Designing a nanobody against a Nocardia STAS domain-containing protein

This site poses a mixed chemical problem. Its helices expose greasy leucines beside charged and polar side chains, with backbone groups nearby that can take hydrogen bonds. A binder must cover the nonpolar surface without leaving polar groups buried and unpaired. All structures and binding outcomes here are predictions from modelled complexes, not measurements.

Target: MSSSRELPEPSNRSSMRPMDSLSVLVQREDMRSTAICMGEIDCATADQLYSAVIGALIDHTTETVEIDLTGVTFFGAAGLRVLSRLHDTAQRHSKTVTVDRISPAVRRVLAITGLEQLRHTPVRDGRL

Starting nanobody: EVQLVESGGGLVQAGGSLRLSCVASGINIEDDTLAWYRQPPGNERDWVATIIGKATSYADSVKGRFTVSRDNAKNTLYLQMNSLEPEDTATYYCWDVDEEIWGQGTLVTVSS

Numbering runs sequentially along each chain, not by an antibody scheme. At the start, the binder's framework residues Tyr37 and Trp47 hydrogen-bond to the backbone of target Ile112 and Thr113, while its three CDR loops meet the surrounding surface. Each mutant changes the binder and is built on the best design so far.

Mutant 1. Q: If the binder carries D31F+T33I+S57T, does predicted binding get stronger? A: No, it stays about the same, and the changes are dropped. In CDR1, Phe31 only grazes target Arg81, as Asp31 does, while Ile33 adds target Ala77 to its Leu80 contact. In CDR2, Thr57 keeps the hydrogen bond to target Gly114 and adds one to Gln117. The extra contacts bring no net gain.

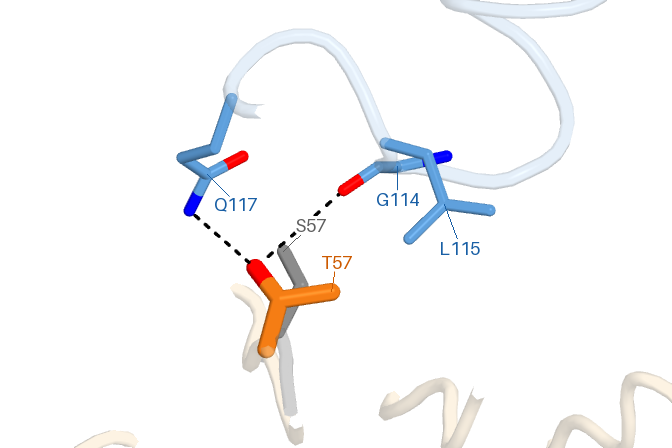
S57T beside target Gly114, Leu115 and Gln117, with the old side chain gray, the new one orange and target residues blue. Throughout, dashed lines are the polar contacts of just the one model drawn; the description keeps to bonds found in a majority of the models.

Mutant 2. Q: Does D31R+I52Y make the binder stick better in the model? A: No, much worse, with no reliable placement on the target. Ile52 in CDR2 ordinarily nestles against target Leu80, Ser84 and Leu115. Tyrosine may be too bulky there, or Arg31 may repel target Arg81.

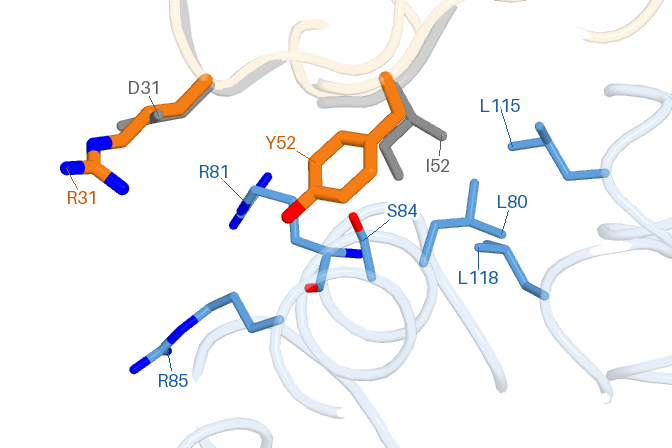
I52Y and D31R overlaid on the earlier pose, near target Leu80, Arg81 and Leu115.

Mutant 3. Q: Is the predicted effect of I52V+T56I+V97N enhancing, neutral or detrimental? A: Strongly detrimental, leaving the pose uncertain. The changes shorten residue 52, replace a threonine whose backbone bonds to target Gln117, and put a polar amide where CDR3's Val97 rests on target Thr113. Their effects cannot be separated.

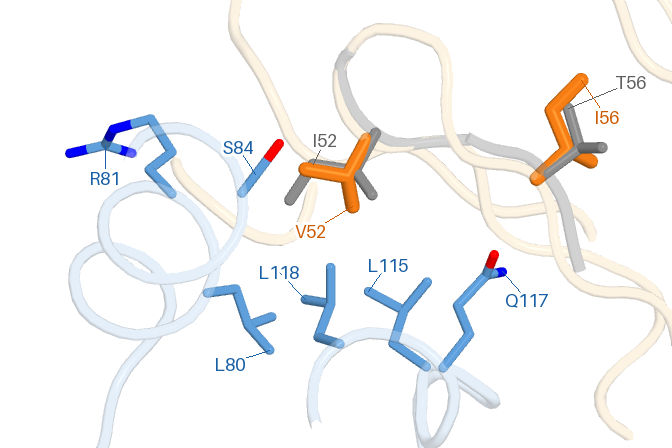
I52V and T56I overlaid on the earlier pose, near target Leu80, Leu115 and Gln117.

Mutant 4. Q: What is the computed outcome of T50G+S57T+E100I? A: A large reduction, with no dependable pose. Thr50 in CDR2 bonds to the backbone of target Thr113 and touches Leu115, and glycine has no side chain to offer. That is the likeliest cause, since Thr57 is tolerated in mutant 1 and Glu100 has no steady partner.

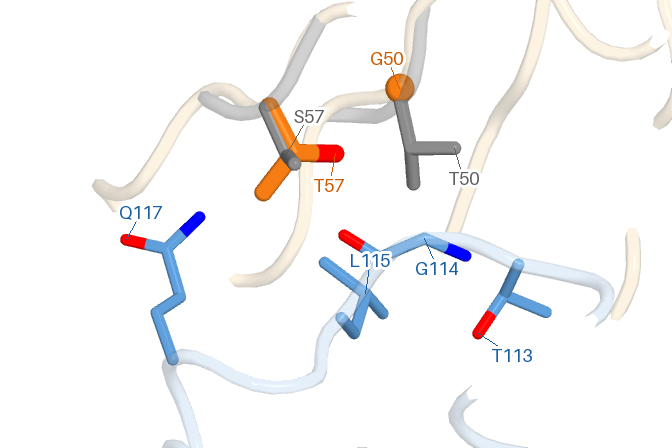
S57T and T50G overlaid on the earlier pose, near target Thr113, Gly114 and Leu115.

Mutant 5. Q: Does A55G+D98F+E100W tighten or loosen the modelled grip? A: It loosens it greatly, and no convincing complex forms. Asp98 in CDR3 contacts target Ala77 and makes a salt bridge with Arg81, which phenylalanine cannot do. This may explain the loss, though Gly55 and the bulky Trp100 could contribute.

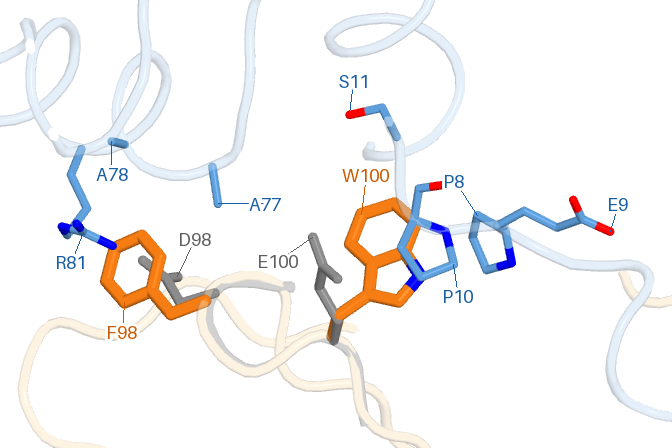
E100W and D98F overlaid on the earlier pose, near target Pro10, Ala77 and Arg81.

Mutant 6. Q: Is the W95L variant expected to outcompete the best design so far? A: No, it plausibly loses by a wide margin. Neither residue at this CDR3 position holds a steady target contact, yet the pose shifts and binder Ile52 picks up target Arg81. Contacts do not explain the loss; perhaps the large ring supports the binding face.

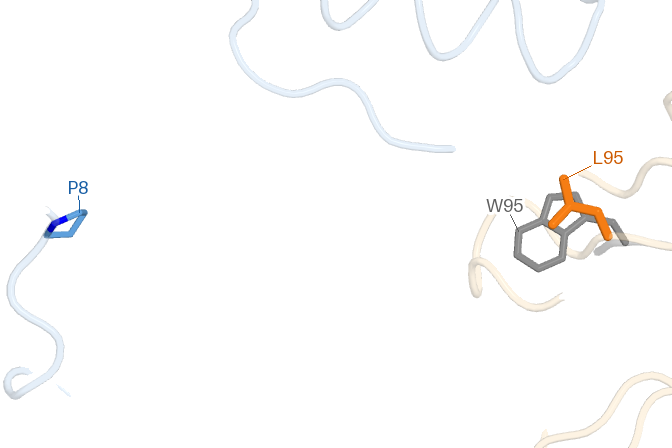
W95L with target Pro8.

Mutant 7. Q: With D31N, does predicted binding strengthen? A: No, it holds about level, so Asp31 stays. Both side chains merely brush target Arg81, suggesting that the negative charge here contributes little.

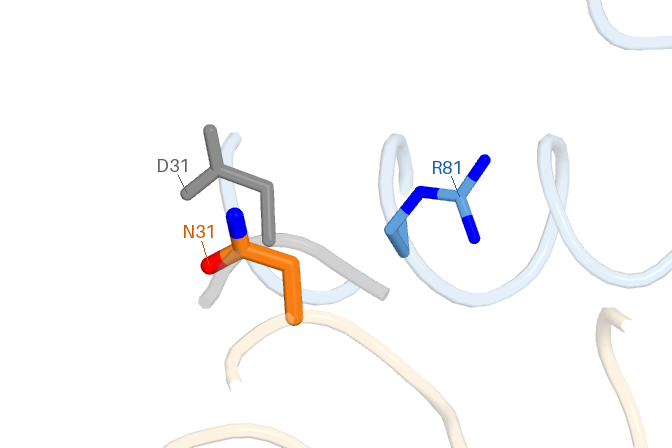
D31N beside target Arg81.

Mutant 8. Q: Does I52V+E100D help the modelled binder stick? A: No, it does far worse and finds no trustworthy pose. Each side chain loses one carbon. Ile52 touches target Leu80, Ser84 and Leu115 while Glu100 has no steady contact, so thinner packing is a possible cause, but neither change is tested alone.

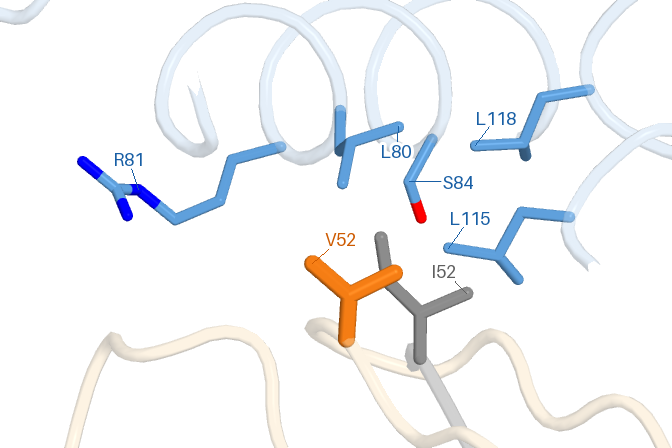
I52V among target Leu80, Ser84 and Leu115.

Mutant 9. Q: How does T50R+T56N classify for predicted affinity? A: As severely detrimental, with the docking unresolved. Long, charged arginine probably fits badly where Thr50 meets target Thr113 and Leu115. Asn56 could in principle keep the backbone bond to target Gln117.

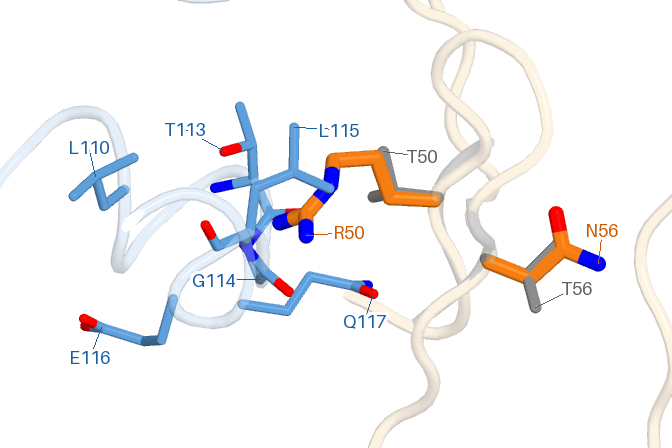
T50R and T56N overlaid on the earlier pose, near target Thr113, Leu115 and Gln117.

Mutant 10. Q: What is the predicted outcome of A55I? A: An improvement, making this the best design so far. Ala55 in CDR2 hardly reaches target Gln117, whereas isoleucine lies against both Gln117 and Leu118 as the pose shifts. The larger nonpolar side chain probably covers surface that alanine leaves open.

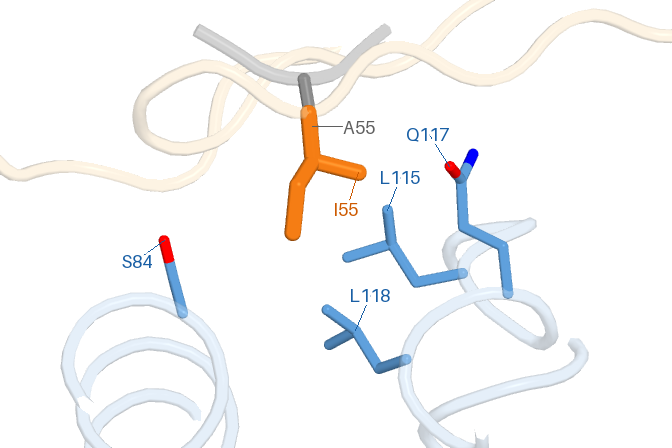
A55I near target Gln117 and Leu118.

Mutant 11. Q: Is D32V+T33M+T50S predicted to tighten or loosen the grip? A: To loosen it sharply, leaving no settled pose. Serine keeps the hydroxyl of Thr50 but lacks the methyl that may fit against target Leu115. Met33 could also crowd target Leu80, and Val32 removes a charge near target Arg81.

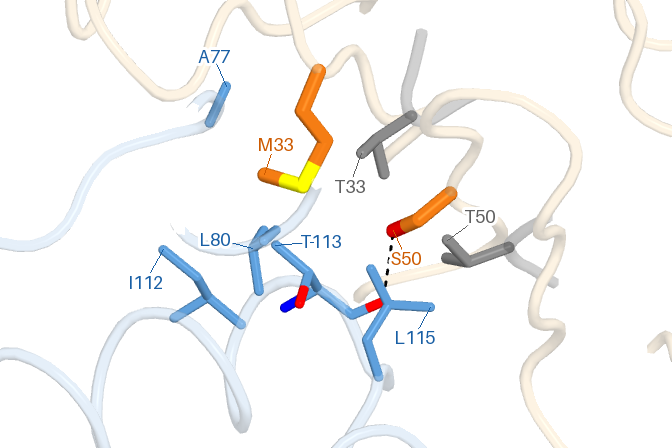
T33M and T50S near target Leu80, Thr113 and Leu115.

Mutant 12. Q: Would I52P outcompete the best design so far in the model? A: No, it plausibly falls far behind, with no credible placement. Proline restricts the backbone and lacks its amide hydrogen, so it may distort CDR2 where Ile52 meets target Leu80, Ser84 and Leu115.

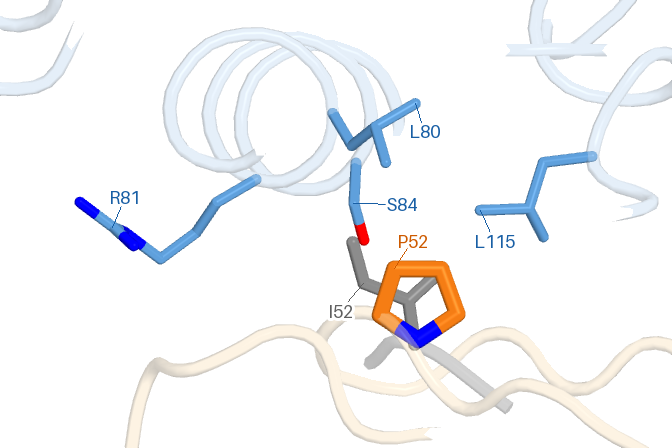
I52P among target Leu80, Ser84 and Leu115.

Mutant 13. Q: If the binder carries T33D+T50N, is stronger binding expected? A: No, much weaker, and the pose is in doubt. Asp33 brings charge to target Leu80, and Asn50 a polar amide to target Leu115. Either could be costly against a greasy surface.

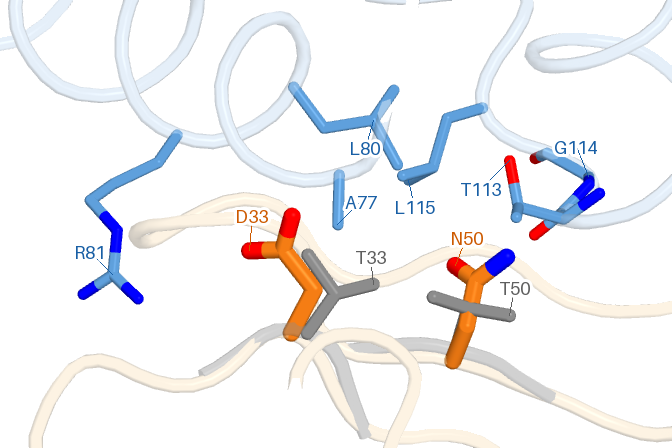
T50N and T33D overlaid on the earlier pose, near target Leu80, Thr113 and Leu115.

Mutant 14. Q: Does T33V+I52V+K54R improve predicted sticking? A: Yes, and all three changes join Ile55. The pose shifts. Val33 keeps target Leu80, now without a hydroxyl. Val52 trades target Leu80 for Arg81, retains Ser84 and Leu115, and gains a backbone bond to Ser84. Where Lys54 skims target Asp88, Arg54 makes a backbone bond to target Arg127, despite their like charges. Binder Val97 also reaches target Ala77. No change earns sole credit, and given mutants 3 and 8, the value of Val52 seems to depend on its surroundings.

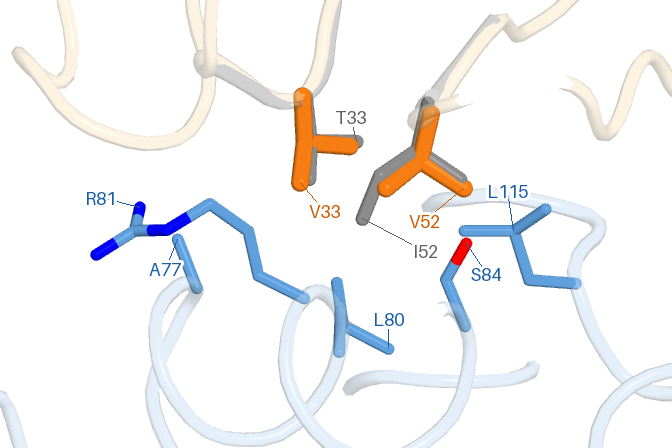
I52V and T33V near target Leu80, Arg81 and Ser84, with the old binder overlaid on the new pose.

Mutant 15. Q: Is N28T enhancing, neutral or detrimental in the prediction? A: Neutral, and it is not kept. Neither side chain at this CDR1 position steadily touches the target.

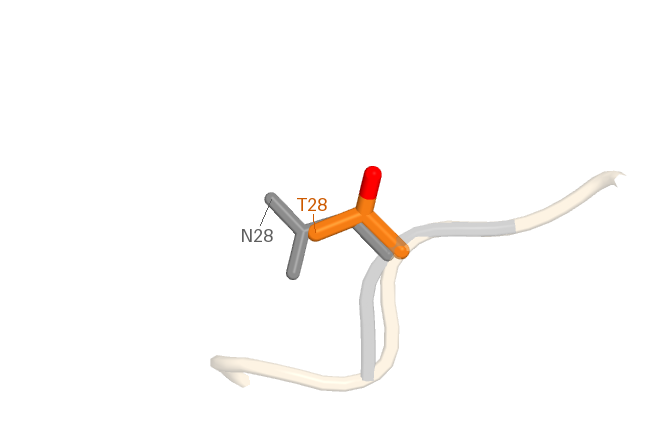
N28T, with no target residue close enough to draw.

Mutant 16. Q: What does T56N+E100D do to computed binding? A: It improves it, and both changes are kept. The pose shifts, and Asn56 gives up the backbone bond to target Gln117. Glu100 by now touches target Pro10 and bonds to the Ser11 backbone, but Asp100 has no steady partner. These lost contacts do not explain the gain. Both changes also occur in weaker mutants, so context seems to matter.

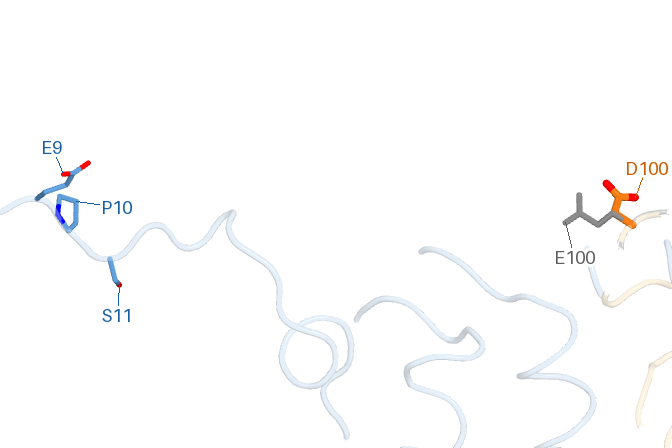
E100D near target Glu9, Pro10 and Ser11.

Mutant 17. Q: Does V52I+G53L+I55L tighten or loosen the predicted grip? A: Likely neither, so the changes are dropped. Ile52 regains target Leu80 but loses the backbone bond to Ser84. Leu53 reaches target Arg81 and Arg85, and Leu55 keeps target Gln117 while trading Ser84 for Leu118. Binder Asp31 adds a backbone bond to target Arg81. Gains and losses may cancel.

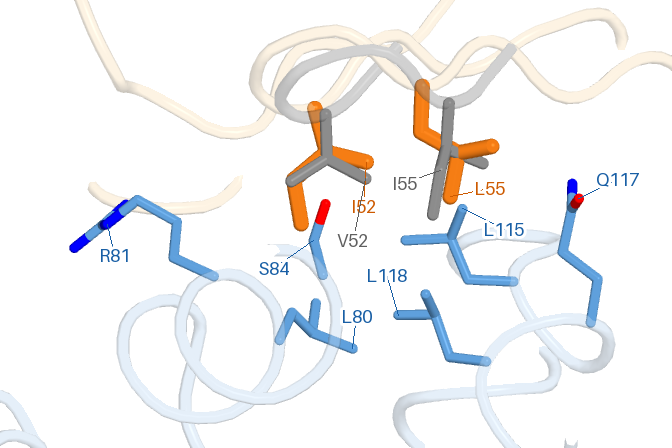
V52I and I55L near target Leu80, Ser84, Gln117 and Leu118.

Mutant 18. Q: Is D31E+W95F+D98G expected to beat the best design so far? A: No, it plausibly loses heavily. Trp95 now lies against target Ile112 and Thr113, contacts that phenylalanine lacks. Gly98 forfeits the salt bridge to target Arg81 and scarcely reaches Ala77. Glu31 remains marginal, so the CDR3 changes are the likelier causes.

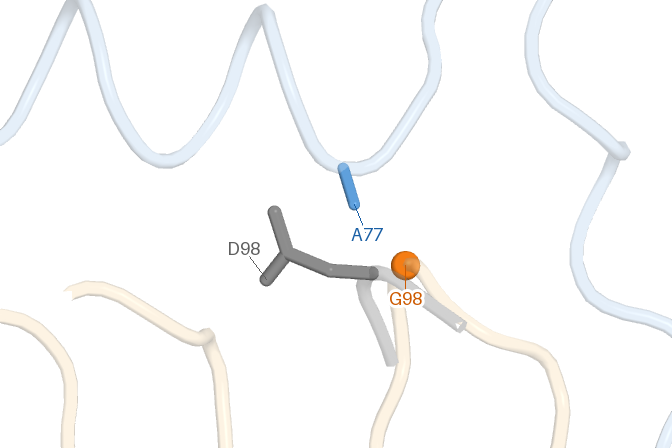
D98G beside target Ala77, with the old binder overlaid on the new pose.

Mutant 19. Q: With T50D+R54S+S57P, does modelled binding get stronger? A: No, it weakens greatly, and no clear pose emerges. Asp50 puts charge beside target Leu115 and the Thr113 backbone, while proline probably disrupts the bonds from Ser57 to target Gly114 and Gln117. Arg54 is by now only lightly engaged, near target Ser84 and Asp88.

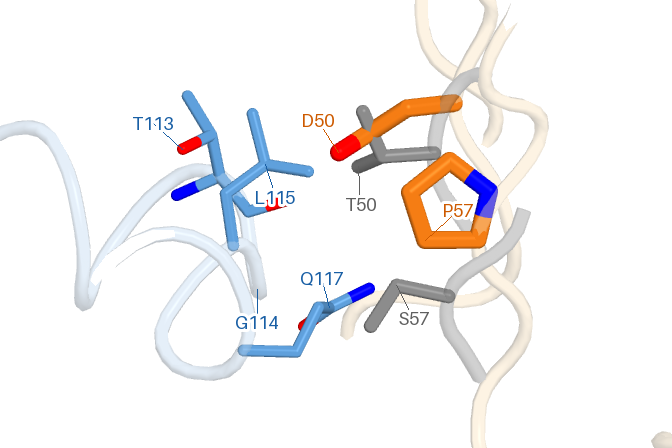
S57P and T50D near target Thr113, Gly114, Leu115 and Gln117.

The best design overall is mutant 16, carrying T33V+I52V+K54R+A55I+T56N+E100D. It is predicted to bind far better than the start, with a confidently modelled interface.

Final nanobody: EVQLVESGGGLVQAGGSLRLSCVASGINIEDDVLAWYRQPPGNERDWVATIVGRINSYADSVKGRFTVSRDNAKNTLYLQMNSLEPEDTATYYCWDVDEDIWGQGTLVTVSS

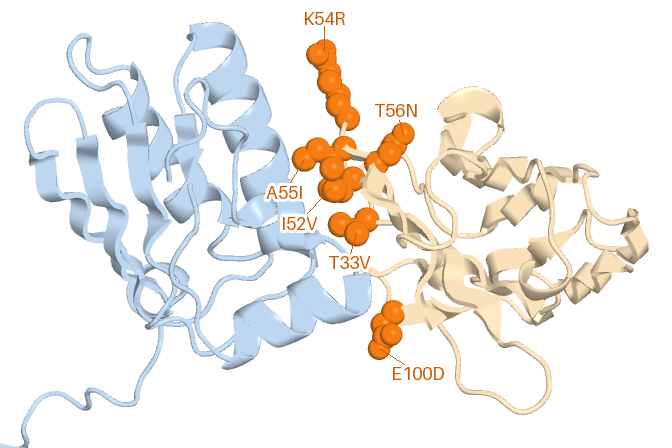
The final complex, with the target pale blue, the binder pale orange and side chains that differ from the start as orange spheres.

The predictions favor a binder that hydrogen-bonds to the target backbone from Ile112 to Gly114, using Tyr37, Trp47, Thr50 and Ser57. Around this they favor branched nonpolar side chains: binder Val33 on target Leu80, valine or isoleucine at 52 against Ser84 and Leu115, and isoleucine or perhaps leucine at 55 against Gln117. In CDR3 they favor keeping Trp95, Val97 against target Ala77 and Thr113, and acidic Asp98 opposite target Arg81.

They disfavor proline at binder position 52 and a smaller side chain at 95. Every mutant that replaces Thr50 or Asp98 also fares far worse, though always alongside other changes. Binder positions 28 and 31 appear to offer little, and extra contacts alone do not ensure better predicted binding.